# Tuning a nanobody against HypC

Target, the bacterial hydrogenase assembly protein HypC: MCLAIPMKIKIIRGEFAQVEAGRLKRQINIQLLSSLKKGDYVIVHAGFAIKKLDPEQAKETLRMFDEIH

Starting nanobody (VHH): QVQLQESGGGLVQAGGSLRLSCATSTHLSNFTLMAWFRQAPGKEREFVAVLLLDVDITDYANSVKNRFTISRDNAKNTVYLQMNSLKPEDTAVYYCAALSPSNAGAPNARFSNWGQGTQVTVSS

A model of the two together, with the target as the first chain:
Amino acid sequence: MCLAIPMKIKIIRGEFAQVEAGRLKRQINIQLLSSLKKGDYVIVHAGFAIKKLDPEQAKETLRMFDEIH
Amino acid sequence: QVQLQESGGGLVQAGGSLRLSCATSTHLSNFTLMAWFRQAPGKEREFVAVLLLDVDITDYANSVKNRFTISRDNAKNTVYLQMNSLKPEDTAVYYCAALSPSNAGAPNARFSNWGQGTQVTVSS
């Protein structure tokens, strides 16, 4: 199982969003999720957001990523 | 050129079932993911279901969870959408879409292939 770092939504423009994790900035496709807003955390696969995390899930995932890093 | 062809649409009474097929002209292993979308008249196209082919994970729009199931048959190069407990609100043209690995992860990643669509009409 691959541990994926959550990315934070910064800007939503149509079918795409700008996301960040630390210094990593990416544009991703958001067509597979609904009701996204600025500040949401998502898991990205193949250039697509595939899961929206609630704030607690995001914090726990980031903590786990930091611990195994 | 990769082709996607939907079939299985039709007219069905509310509460009924249909199974849509999306046949591809290549092995399913040549795609990273495949998805179903739908578009009702006067509305924007909306996500229905996705199959992440590389990791074998599925997900659904909230409006269809527990009623629709996405699946595949690798031998037939086909992805399916089983639609149960259909409602008039499910009436739309249904499209399948595929993402090739060459498009995956790009900053402007978009589905590389779309089918022509199949009409589903649910009468009350």

The site combined HypC strand residues F16, Q27, N29, H45, F48 and I50 with loop residues E15, Q31, L32, A46 and G47. The starting nanobody met it with CDR3, CDR2 and part of its framework. Numbering is sequential along each chain, with no antibody scheme, and residues belong to the nanobody unless marked as the target's.

All structures, and all gains, losses and ties, were computed rather than measured. Each round modified the best design so far, called the parent.

## CDR3 and CDR2 across the site

Round 1 combined L52D and P107G, which were expected to hurt badly. L52 had grazed target H45 and I50, and the P107 backbone had hydrogen bonded to target Q27. The variant had no reliable binding arrangement. A charge beside an isoleucine and a floppier CDR3 were both plausible causes.

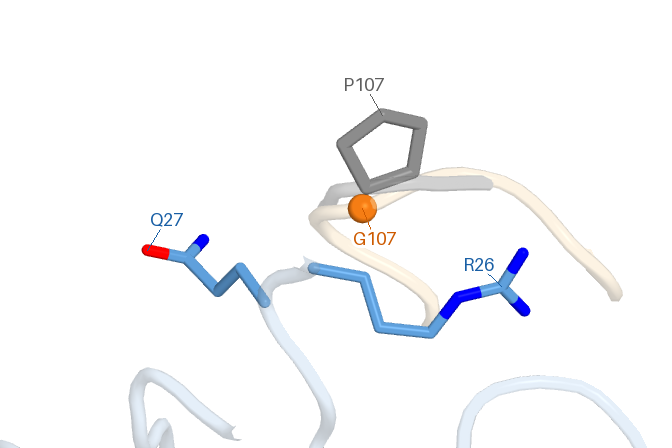
P107G near target R26 and Q27, with the old side chain in gray, the new residue in orange and the target's residues in blue. Dashes in these pictures mark polar contacts in a single prediction; the description keeps to bonds found in a majority of the models.

In round 2, V50E with N108F was expected to hurt. F108 rested against target Q27, which the asparagine had only brushed. L33 reached target L32 and A109 reached target G47, but P107 lost its hydrogen bond. E50 lay against target L32 as the valine had, so placing a carboxylate on a hydrophobic side chain may have outweighed the added packing.

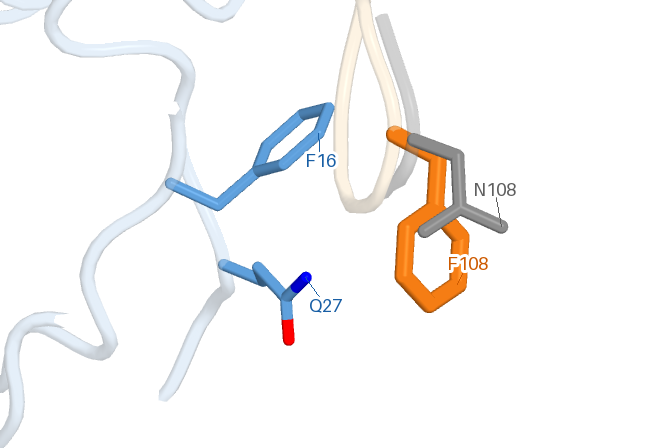
N108F beside target F16 and Q27.

P107L and F111D, in round 3, were expected to hurt a great deal. F111 had nestled against target Q31, L32 and F48, and the variant could not be placed with confidence. Replacing that ring with a small charged group on a largely nonpolar patch seemed the likelier problem, though neither substitution was tested alone.

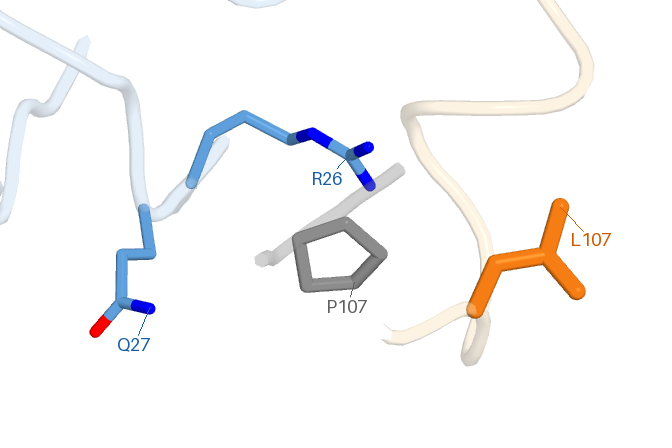
P107L, laid onto the parent's pose, near target R26 and Q27.

Round 4 paired G105K with F111Y and was also expected to hurt severely. The G105 backbone had hydrogen bonded to target R26 and to the backbone of target A46. No convincing complex emerged. Lysine may have disfavored the loop shape that glycine allowed, or the tyrosine hydroxyl may have fitted poorly near target L32 and F48.

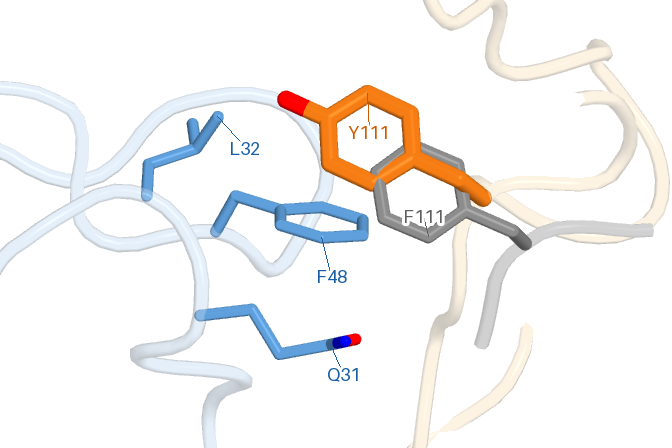
F111Y with target Q31, L32 and F48.

The round 5 substitutions, N108R and R110G, were expected to hurt. R110 had formed a salt bridge with target E15 and leaned on target F16, while N108 had only skimmed the surface. Glycine could supply neither side-chain contact, and an arginine two positions earlier apparently did not compensate, although the modelled arrangement was too uncertain to check.

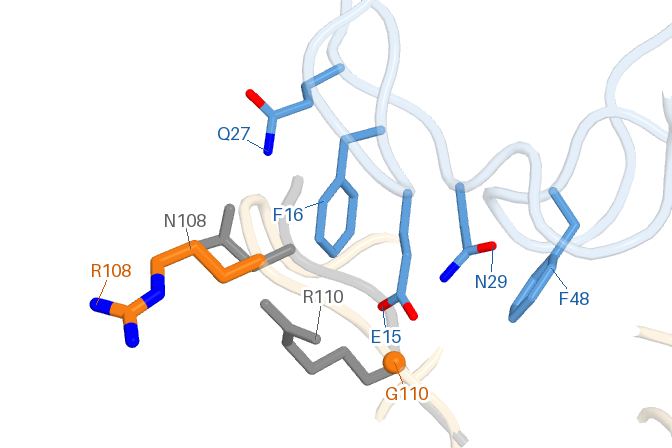
R110G and N108R among target E15, F16, Q27, N29 and F48.

Round 6 introduced V55G, A104E and A106S, together expected to hurt. A104 had sat against target A46, while V55 and A106 had made glancing contact with target H45 and Q27, respectively. Glutamate may have suited that small nonpolar contact poorly, but without a dependable pose the cause stayed open.

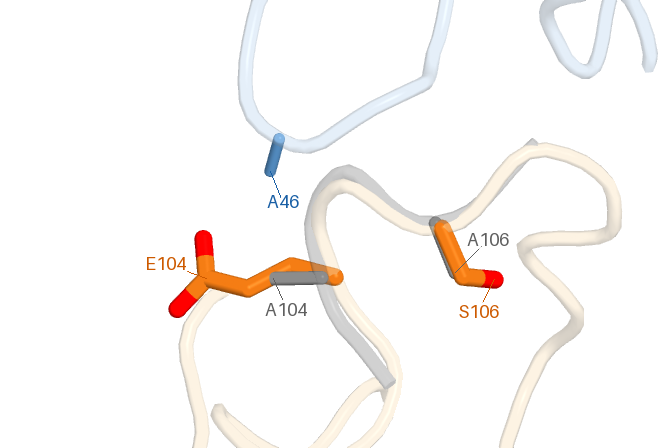
A104E and A106S near target A46.

For round 7, G105Q and P107W were expected to make little difference, so the parent stayed. Position 105 lost its backbone hydrogen bonds, while W107 spread over target R26 and Q27. N108 also picked up target F16, and A109 target G47. New packing may have balanced the lost bonds. At least in this combination, neither G105 nor P107 was indispensable.

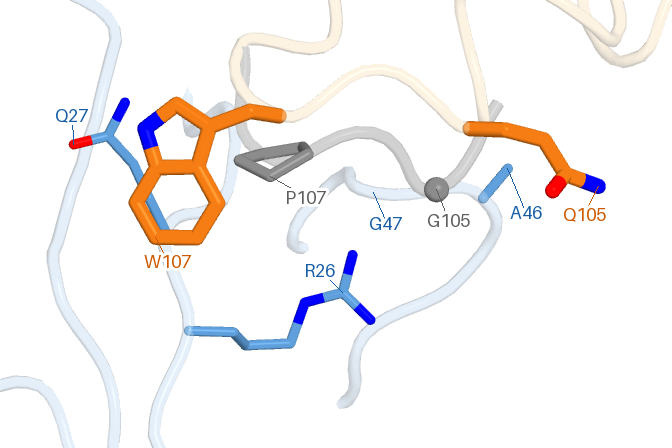
P107W and G105Q with target R26, Q27, A46 and G47.

## Around target H45, A46 and F48

Round 8 brought V55L and L99Y, which were expected to help, and the variant became the parent. The longer L55 settled against target H45, which valine had hardly reached, and Y99 kept leucine's contact with target F48. L33, N108 and A109 gained packing against target F48, F16 and G47, respectively.

Meanwhile G105 lost its bond to target A46, P107 its bond to target Q27, and F111 its contact with target Q31. Broader nonpolar packing appeared to outweigh those losses, though the credit could not be divided between the substitutions.

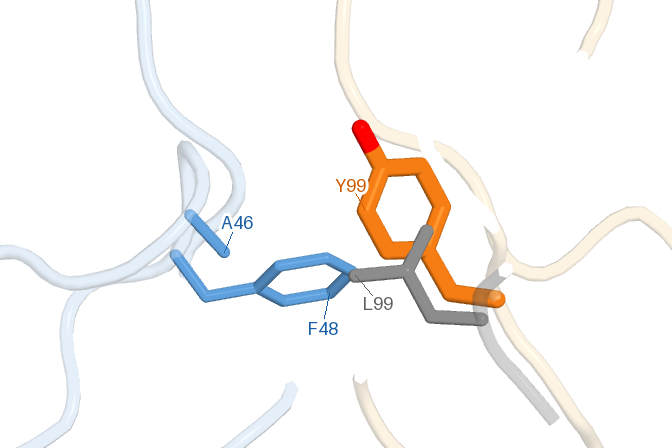
L99Y beside target A46 and F48.

L33F and A106G followed in round 9 and were expected to help, so both were carried forward. In CDR1, L33 had contacted only target F48, whereas F33 spanned target L32, H45, A46 and F48. G106 lightly touched target Q27, where alanine had made no lasting contact.

Y99 now packed against target A46 and hydrogen bonded to its backbone, and P107 recovered its bond to target Q27, while N108 left target F16. A broad aromatic ring filling the space between target L32 and F48 was an appealing explanation, but glycine may also have let CDR3 settle.

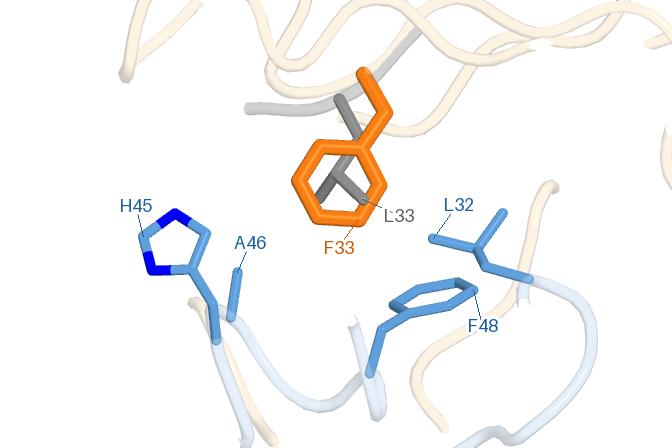
L33F with target L32, H45, A46 and F48.

In round 10, A104V plus A109V was expected to hurt substantially. Position 104 had no stable contact before or after. V109 kept the backbone hydrogen bond to target N29 and the packing on target F48 but lost target G47, and F33 slipped off target A46. N108 regained target F16, and R110 formed a salt bridge with target E15. These modest shifts did not readily explain so large a penalty, although a branched side chain may have been awkward at 109.

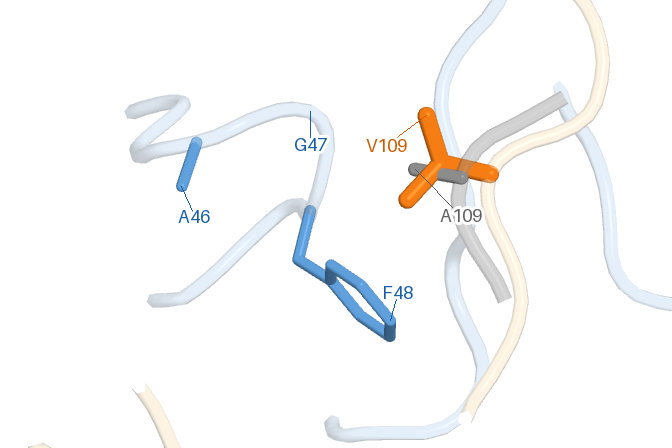
A109V next to target A46, G47 and F48.

Round 11 made L52M, Y99L and S102A, a set that was expected to help and gave the next parent. M52 lay against target I50, as leucine had in the parent, and position 102 had no persistent contact in either form. Returning to L99 kept target F48 and gave up tyrosine's contacts with target A46, while G105 regained its backbone bond to that alanine.

That bond had vanished when tyrosine arrived, suggesting that Y99 and G105 competed for target A46. Flexible methionine may also have fitted better, but the contacts did not single out a cause.

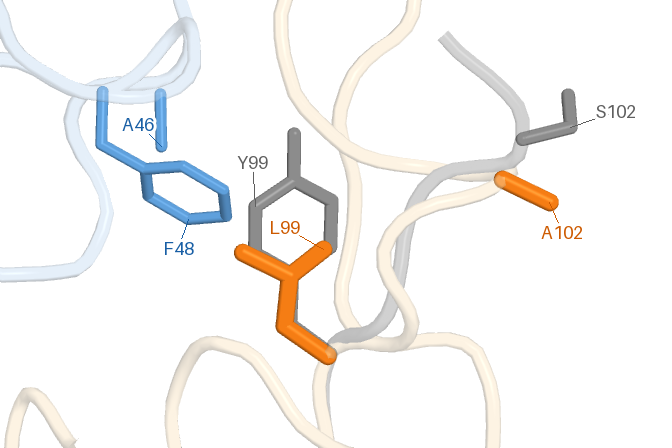
Y99L and S102A near target A46 and F48.

## CDR3 along target Q27 to N29, and the adjoining hydrophobic patch

P107Q with R110S, in round 12, was expected to be roughly neutral and was not kept. Q107 retained the backbone bond to target Q27, added a bond to that residue's backbone and packed against it. S110 gave up arginine's contact with target F16 and merely brushed target N29 and F48. The gain and the loss may have cancelled.

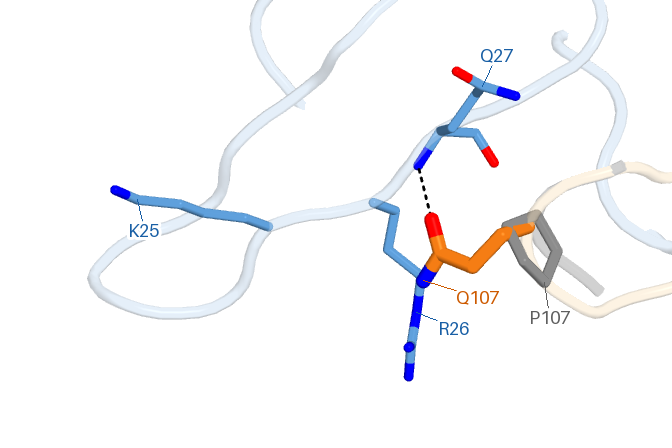
P107Q alongside target K25, R26 and Q27.

Round 13 combined F33I, D54N and G105V, which were expected to hurt heavily. I33 held only target F48 out of the patch that phenylalanine had covered. N54 lost aspartate's hydrogen bond and packing with target H45, and V105 lost the backbone bond to target A46, though A104 gained packing there. With contacts lost in every CDR, no single substitution could take the blame.

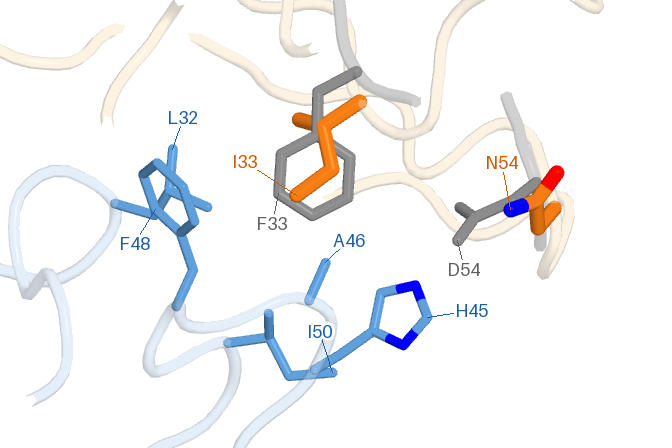
F33I and D54N with target L32, H45, A46, F48 and I50.

In round 14, F33V and A104V were expected to hurt greatly. A104 had only grazed target A46, whereas F33 had covered much of the hydrophobic patch, and the variant yielded no trustworthy pose. A need for a large ring at 33 fitted rounds 9 and 13. However, A104V had also been part of round 10, so it remained a suspect.

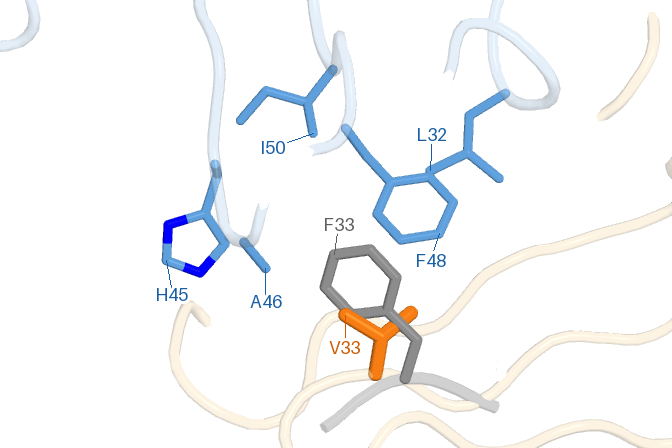
F33V facing target L32, H45, A46, F48 and I50.

Round 15, P107S with F111D, was expected to hurt sharply. F111 had rested on target L32 and F48, P107 had bonded to target Q27, and the variant's placement was unresolved. Aspartate at 111 had now featured in two large setbacks while position 107 had accepted quite different residues, pointing to F111D as the probable cause.

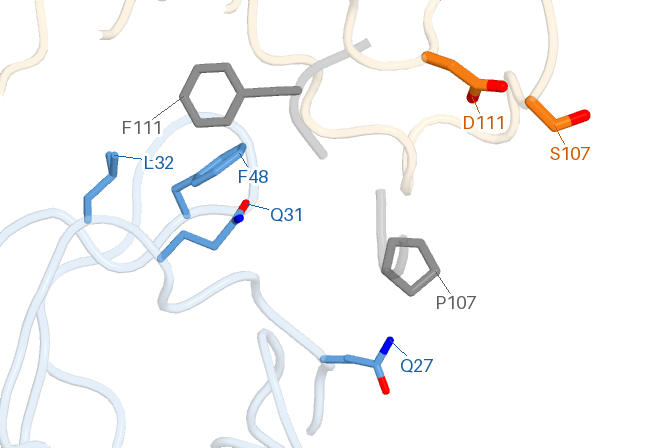
F111D and P107S, laid onto the parent's pose, with target Q27, Q31, L32 and F48.

Round 16 tried P107I and A109P, expected neither to help nor to hurt appreciably, and the parent was retained. Their backbone bonds to target Q27 and N29 survived. P109 kept target G47 and exchanged target F48 for target I28. A104 and N108 gained packing on target A46 and F16, respectively, while G105 lost its backbone bond. The tolerance of proline suggested that any trouble with valine at 109 involved shape more than size.

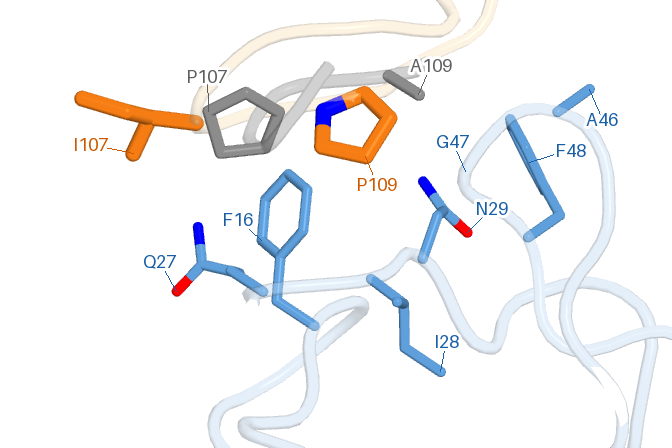
A109P and P107I with target F16, Q27, I28, N29, A46, G47 and F48.

## The whole interface

The best design overall came from round 11: QVQLQESGGGLVQAGGSLRLSCATSTHLSNFTFMAWFRQAPGKEREFVAVLMLDLDITDYANSVKNRFTISRDNAKNTVYLQMNSLKPEDTAVYYCAALSPANAGGPNARFSNWGQGTQVTVSS

It carried L33F, L52M, V55L, S102A and A106G, which together were expected to help greatly relative to the start, and its interface was predicted with confidence.

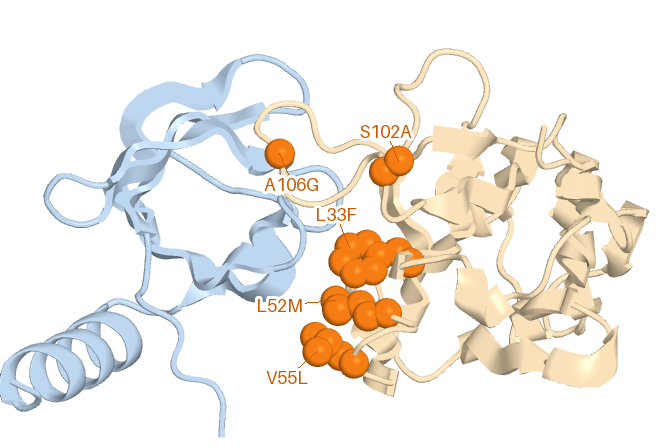
The final complex, with HypC in pale blue, the nanobody in pale orange and the side chains that differ from the start as orange spheres.

The predictions favored nonpolar coverage of target L32 and F48, with phenylalanines at 33 and 111 supported by F47, V50 and L99. In CDR2 they favored M52 against target I50, and L55 with the hydrogen-bonding D54 at target H45. Framework F37 and R45 met target Q31 and E15, respectively, but were never varied.

CDR3 held target A46, Q27 and N29 through the backbone of positions 105, 107 and 109. The preferred design had glycine at 105, while 107 tolerated varied side chains and 109 accepted alanine or proline. Because substitutions always came in groups, the warnings remained inferences: the predictions disfavored acidic residues at 50, 52 and 111, smaller side chains at 33, and combinations that enlarged A104.